# Minibinder designs against a Helicobacter transcriptional repressor

The target is a transcriptional repressor from an unclassified Helicobacter, possibly a single domain of it.

Target sequence: MIIRRWVVSKAVFTEILKEKKLKITPQRIAILEELEKNGHSSVDDIFNRIKPKVPSVSLATVYKNILTLQSVNILKSVKTPTHKQKYEINIKPHVHLFCKICENLEDFAIDTKEFQEYCRKQSSYHCIEEVSVLLTGICKKCAK

Starting binder sequence: GDDDVRLRVKVDMDTDDRDDRRIARNAAMLAFRIARKAGLDVDLPMRMKLRLKGNDDEYLEIYIDGRYDPDRNELDARVRARRRRYDDDDDQ

All structures are computed and all outcomes come from scoring the predicted interface, so nothing here is measured.

## Design 1: N26S/N55T

With N26S/N55T, computed binding goes down. In the binder's first helix, Ser26 lies against target Phe115 and Tyr118, just as Asn26 does. In a binder loop, Asn55 grazes target Ser124, whereas Thr55 has no lasting partner. These small differences do not explain the decline, and neither mutation can be blamed alone. The starting binder remains the best design so far.

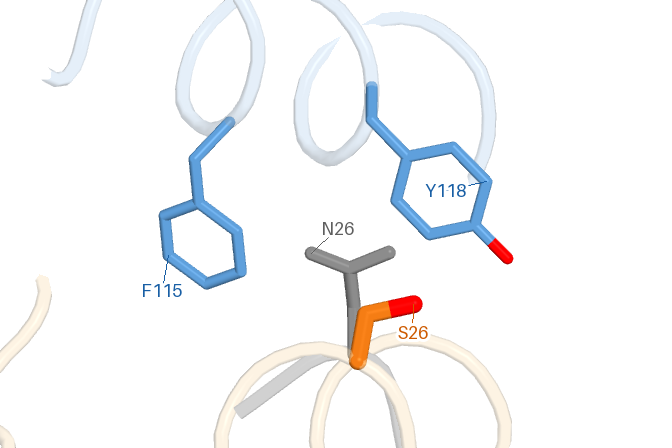
N26S near target Phe115 and Tyr118, with the old binder overlaid on the new pose, the old side chain in gray, the new one in orange and target residues in blue. In every panel, a dashed line is a polar contact in that particular model; only those that persist from model to model count as bonds in the text.

## Design 2: K37R

K37R leaves predicted binding about the same. Lys37, in the binder's first helix, only brushes target Met1. Arginine rests against target Phe108 and hydrogen-bonds to the backbone of Ala109, as suits its long side chain and several donor groups. The added contacts bring no clear gain, and Lys37 stays.

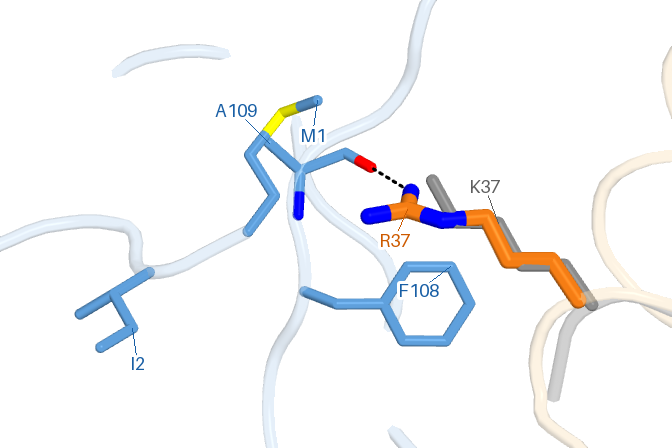
K37R with target Met1, Ile2, Phe108 and Ala109.

## Design 3: D19S

D19S makes no real difference to the score. Asp19, early in the binder's first helix, has only a glancing contact with target Gln122, while serine forms a hydrogen bond to that residue's backbone. Such a bond may do little more than replace one to water. The mutation is not kept.

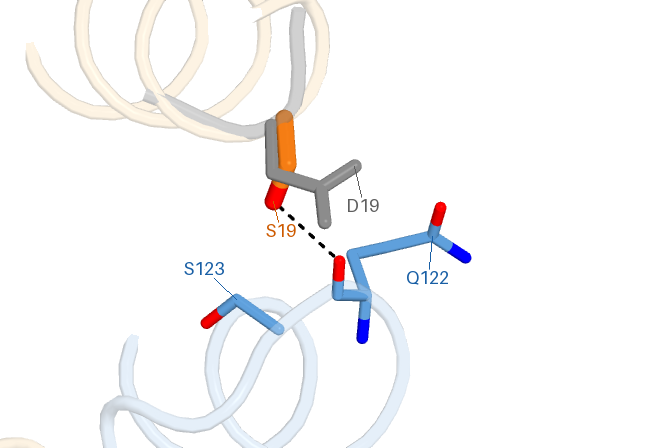
D19S beside target Gln122 and Ser123.

## Design 4: K49D

K49D is predicted to destabilize the complex. Lys49 belongs to the binder's second strand, which pairs with a target strand. It forms a salt bridge with target Glu130, and its backbone bonds to Ser132. Asp49 loses the bridge and bonds to target Leu134 instead, suggesting that the strands have slipped. Binder Arg51 also loses its side-chain contact with target Glu129. A negative charge probably sits poorly beside these glutamates, and Lys49 is retained.

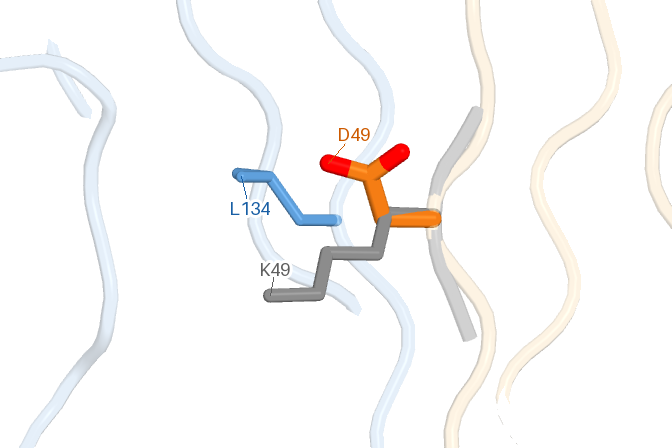
K49D with target Leu134, the old binder superimposed on the new pose.

## Design 5: E58R

For E58R, computed binding holds level. Position 58 lies in the binder's third strand, and neither glutamate nor arginine makes a persistent contact with the target. That likely explains why reversing the charge matters so little. The starting sequence stands.

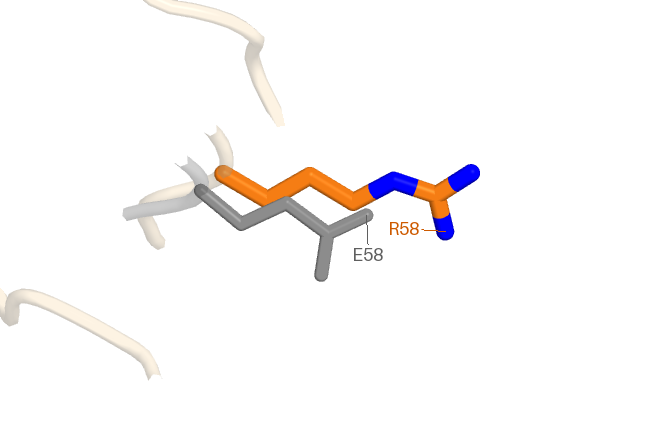
E58R, with no target residue near enough to be shown.

## Design 6: L50F

L50F underperforms in silico. Leu50, on the binder's pairing strand, fits against both Phe115 of the target helix and Val131 of the target strand. Phenylalanine keeps only Val131, and a new contact between binder Lys37 and target Phe108 does not compensate. The rigid ring seems a poorer fit between helix and strand, so leucine stays.

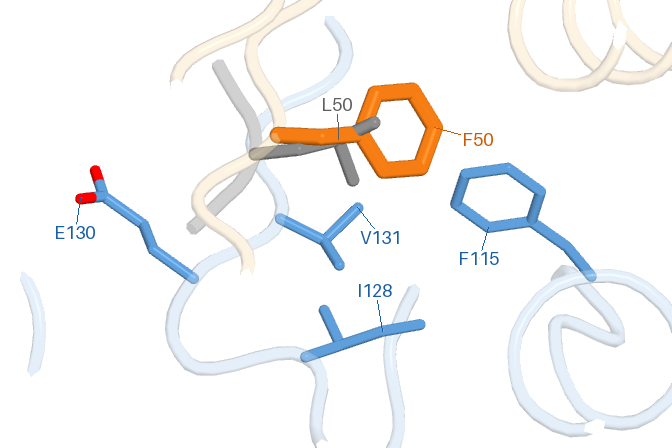
L50F among target Phe115, Ile128, Glu130 and Val131.

## Design 7: P45L/K53Q

With P45L/K53Q, predicted binding is stronger, and this becomes the best design so far. The binder settles into a different position. On its pairing strand, Pro45 bonds through its backbone to target Thr136, whereas Leu45 bonds to Leu134, previously the partner of binder Arg47. The strand pairing has moved by two residues. In the following loop, Gln53 still touches target His126 but lacks the backbone bonds that Lys53 makes to His126 and Cys127.

Binder Val42 now reaches target Leu135 and Thr136, and binder Lys37 meets Phe108. Binder Asp20 and Met46 lose their contacts with target Tyr125 and Leu135, respectively. Replacing proline frees a backbone NH for strand pairing, which may favor the new alignment, but the two mutations are not tested separately. Both are carried forward.

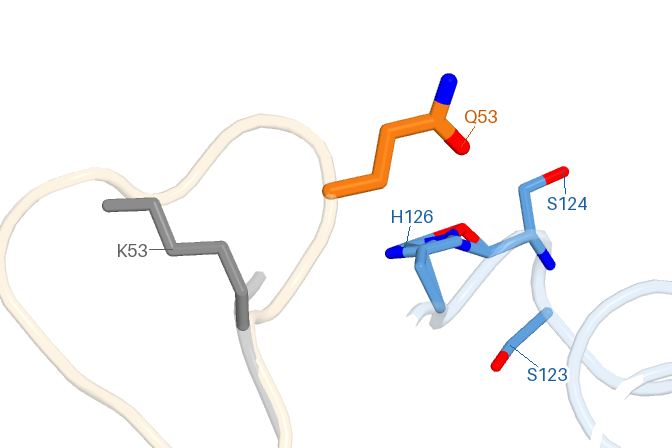
K53Q near target Ser123, Ser124 and His126, with the old binder overlaid on the new pose.

## Design 8: R47E

R47E scores about level with design 7. Arg47, on the binder's pairing strand, has a salt bridge to target Glu130 and a backbone bond to Ser132. Glu47 instead pairs its charge with target Lys79 and bonds to the Leu134 backbone, as in the starting alignment. The binder moves, regaining its Asp20 contact with target Tyr125 but losing those of Val42 and Asp43 with Thr136. Gains and losses appear to cancel, and Arg47 stays.

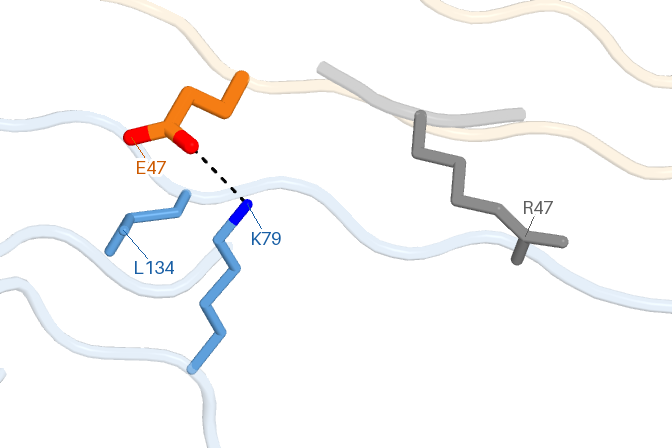
R47E with target Lys79 and Leu134, the old binder superimposed on the new pose.

## Design 9: I23V/L44F

I23V/L44F neither raises nor lowers computed binding appreciably. In the binder's first helix, the shorter Val23 keeps target Phe115 and Cys119 but gives up the contact Ile23 has with Tyr125. On the pairing strand, Phe44 adds target Val133 to the Leu135 contact that leucine already makes. The changes may offset each other, or each may be minor. Neither is kept.

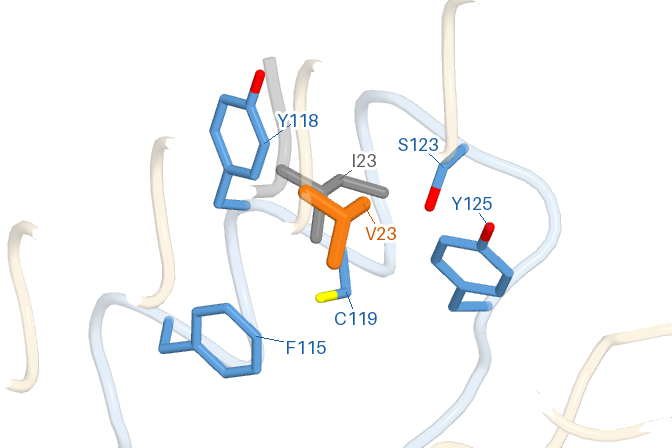
I23V with target Phe115, Tyr118, Cys119, Ser123 and Tyr125.

## Design 10: L52H

L52H is predicted to stabilize the complex and becomes the best design so far. At the end of the binder's pairing strand, Leu52 touches target Tyr125, while histidine touches both Tyr125 and Ser124. A polar ring plausibly suits this loop of hydroxyl-bearing residues.

The surroundings change too. Binder Glu58 gains a hydrogen bond to target Tyr125, binder Arg83 leans against the same tyrosine, and binder Ile23 reaches Ser123. Binder Arg33 loses a salt bridge to target Glu114, and binder Lys49 loses side-chain contact with Glu129. The gain may come from enclosing the loop more fully. His52 is carried forward with Leu45 and Gln53.

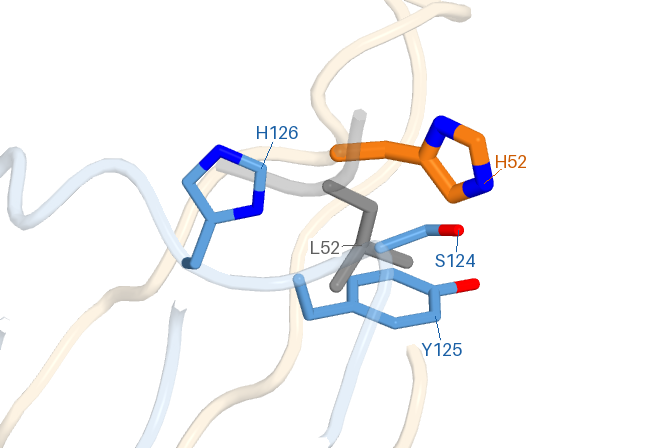
L52H next to target Ser124, Tyr125 and His126.

## Design 11: D19S

Applied to design 10, D19S leaves the score essentially unchanged. Binder Asp19 now rests against target Gln122, whereas serine only skims Gln122 and Ser123. Binder Ile23 also loses contact with Ser123. As in design 3, the choice between these small polar residues seems unimportant, and Asp19 remains.

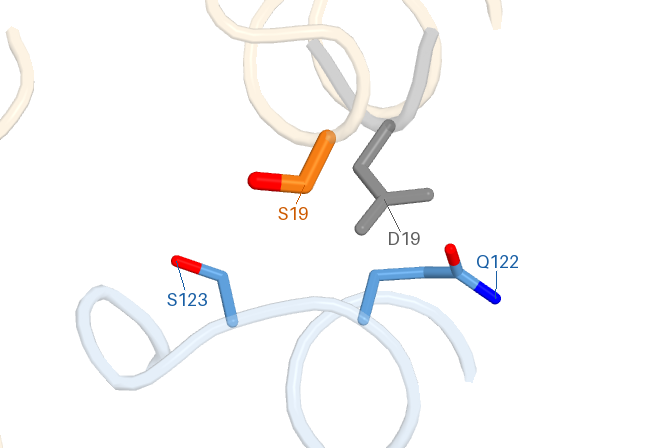
D19S with target Gln122 and Ser123.

## Design 12: K49R

Predicted binding is similar after K49R. In the current strand alignment, binder Lys49 makes backbone bonds to target Glu129 and Glu130, plus a salt bridge to Glu130. Arginine keeps the backbone bonds but lies against Glu129 and forms no bridge. That particular bridge therefore looks dispensable, at least while the charge stays positive. The mutation is not adopted.

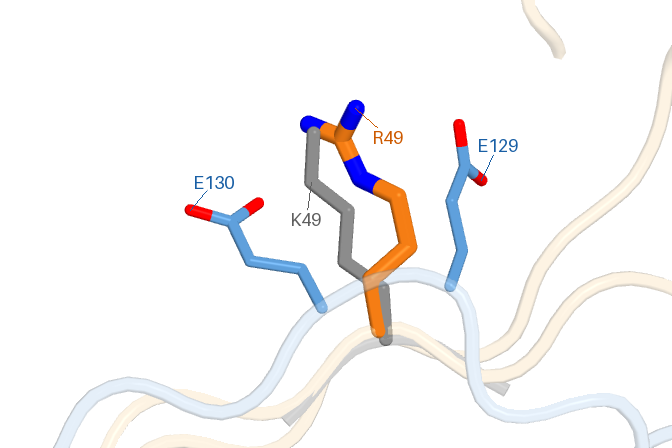
K49R beside target Glu129 and Glu130.

## Design 13: M29R

M29R has no clear effect in silico. Position 29 is in the binder's first helix, but neither methionine nor arginine engages the target consistently. A charge added here presumably has little bearing on the interface. Design 10 remains the best design so far.

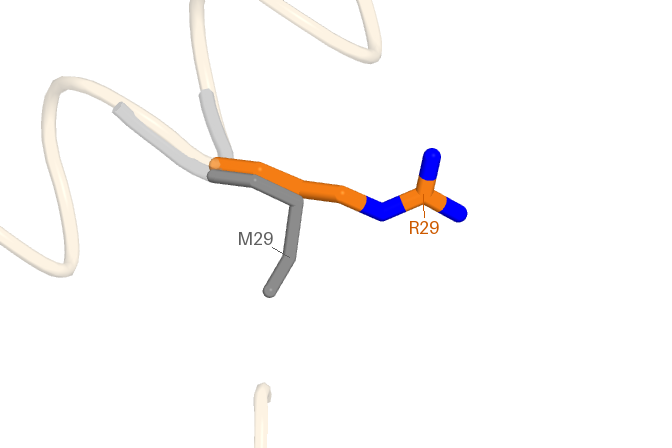
M29R, with no target residue within drawing range.

## Design 14: K37R

On this background, K37R gives about the same computed binding. Binder Lys37 already lies against target Phe108. Arginine preserves that contact and adds the hydrogen bond to the backbone of target Ala109 seen in design 2. Once again the extra bond brings no evident benefit, and lysine is kept.

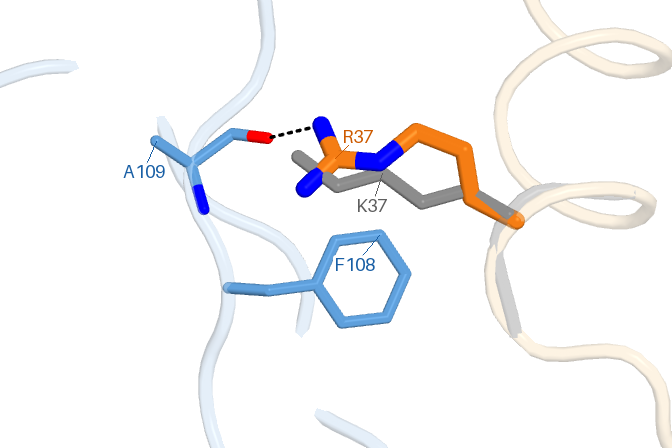
K37R with target Phe108 and Ala109.

## Design 15: L50W/H52V

L50W/H52V is inferior by the score. Binder Leu50 now sits among target Phe115, Tyr125 and Ile128. Tryptophan loses Tyr125 and spreads onto Cys119, His126 and Cys127, while Val52 touches only target His126 in place of Ser124 and Tyr125. Binder Ile23 loses target Phe115, Cys119 and Ser123, although Arg22 gains contacts with target Gln122 and Met48 with Ile128.

The bulky indole may crowd the binder's helix out of place, but removing His52 could also account for the decline. Both mutations are discarded.

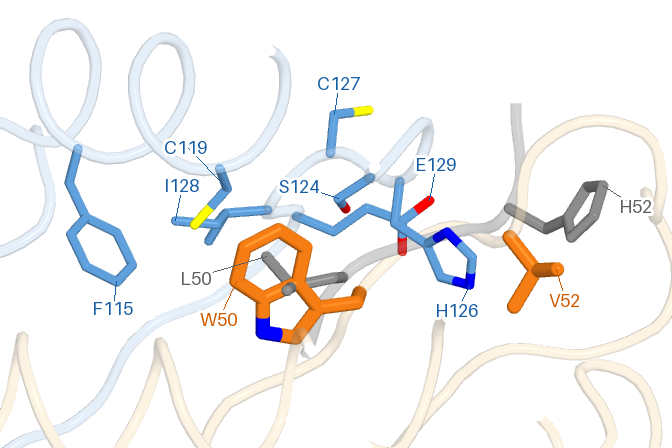
L50W/H52V with target Phe115, Cys119, Ser124, His126, Cys127, Ile128 and Glu129.

## Design 16: E58R

With E58R, predicted binding stays roughly where it is. Unlike in design 5, binder Glu58 now touches target Tyr125 and hydrogen-bonds to it. Arginine keeps the contact without the bond, suggesting that this bond alone is not what lifts design 10. Glu58 is retained.

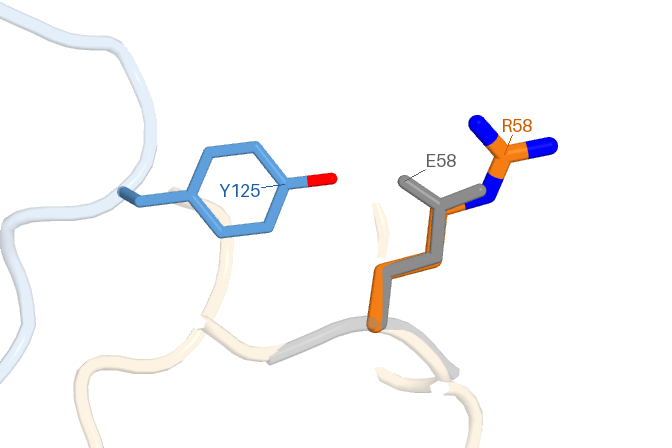
E58R next to target Tyr125.

## Design 17: L50V

After L50V, predicted binding is weaker. Valine on the binder's pairing strand still touches target Phe115 and Tyr125 but falls short of Ile128. Target Tyr125 loses its hydrogen bond with binder Glu58 and its contact with Arg83. New hydrogen bonds from binder Asp19 to target Ser124 do not make up the difference.

Valine probably underfills this site. With the aromatic replacements also faring worse, leucine's size and shape appear to matter, and it stays.

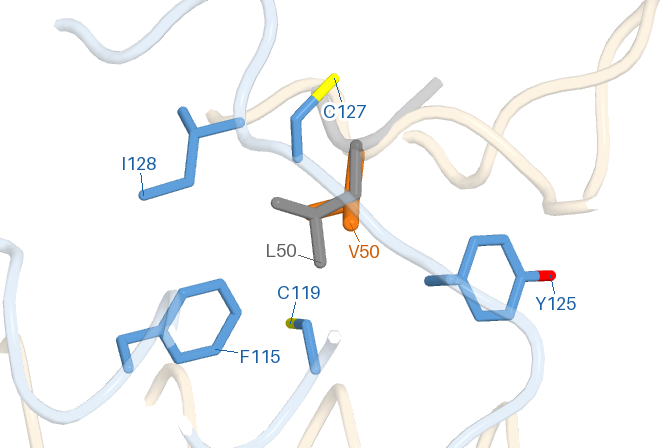
L50V among target Phe115, Cys119, Tyr125, Cys127 and Ile128.

## Design 18: L44I/K49R

L44I/K49R performs on a par with design 10 in silico. On the binder's pairing strand, Ile44 reaches target Val133 as well as Leu135, and in the helix, binder Ile34 gains Leu135. Arg49 again exchanges the salt bridge to target Glu130 for contact with Glu129. As in design 9, broader hydrophobic contact at position 44 comes with no net gain. Neither mutation is kept.

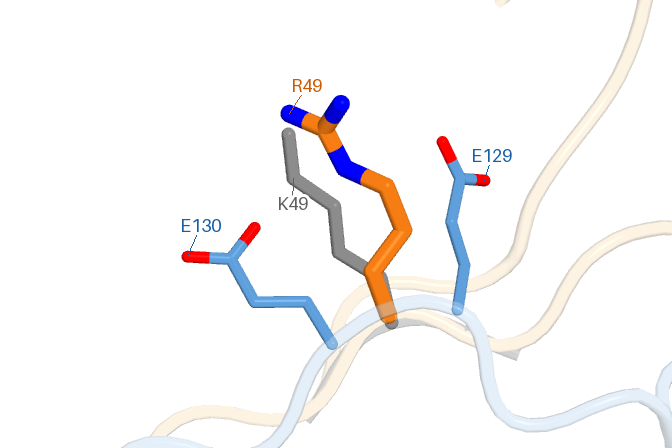
K49R with target Glu129 and Glu130.

## Design 19: N26A/K49R

N26A/K49R leaves computed binding about unchanged. In the binder's helix, Ala26 touches target Phe115 and Tyr118 just as asparagine does, and Arg49 again keeps its backbone bonds without the salt bridge. Since K49R alone is neutral, the amide of Asn26 seems unnecessary here, which leaves the decline in design 1 unexplained. The pair is not carried forward.

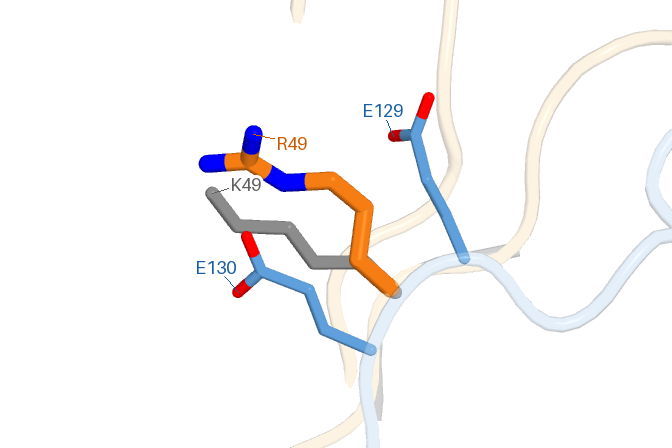
K49R alongside target Glu129 and Glu130.

## The final design and what the target favors

Design 10, carrying P45L/L52H/K53Q, is the best overall. It is superior to the starting binder by the score, and its interface is predicted with confidence.

Final binder sequence: GDDDVRLRVKVDMDTDDRDDRRIARNAAMLAFRIARKAGLDVDLLMRMKLRHQGNDDEYLEIYIDGRYDPDRNELDARVRARRRRYDDDDDQ

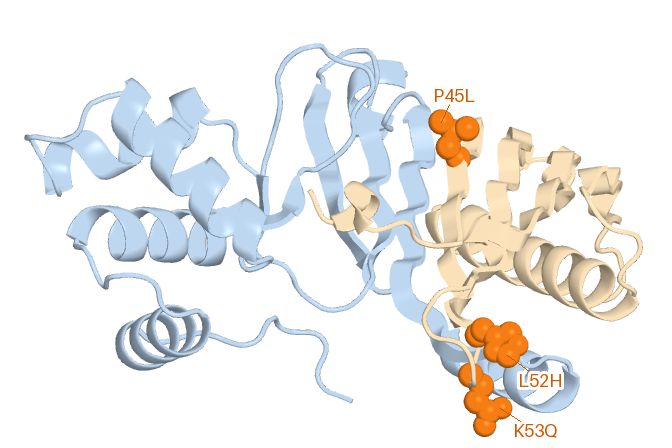
The whole final complex, with the target in pale blue, the binder in pale orange and the side chains that differ from the start as orange spheres.

The predictions favor a binder that pairs a strand with the target from Ser124 to Thr136. Binder positions 43, 45, 47, 49, 51 and 53 supply the backbone bonds. This alignment arrives with Leu45 and Gln53 together, in place of proline and lysine.

Hydrophobic side chains fill the space alongside. From the binder's helix, Ile23, Ala27 and Leu30 cover target Phe115, while Ile34 meets Val95, Phe108, Ile110 and Val133. From its strand, Val42, Leu44, Met46 and Met48 line target Leu135, Val133 and Val131. Position 44 appears to accept several hydrophobic shapes, but position 50 favors leucine, set among target Phe115, Tyr125 and Ile128. At position 52, histidine is preferred to leucine against the target's Ser124 and Tyr125 loop.

The predictions argue against shrinking Leu50 or making it aromatic, and against aspartate at binder position 49, where lysine and arginine serve about equally near the target's glutamates. The substitutions tried at binder positions 19, 29, 37, 47 and 58 bring no computed gain, even when they add a hydrogen bond or swap one salt bridge for another.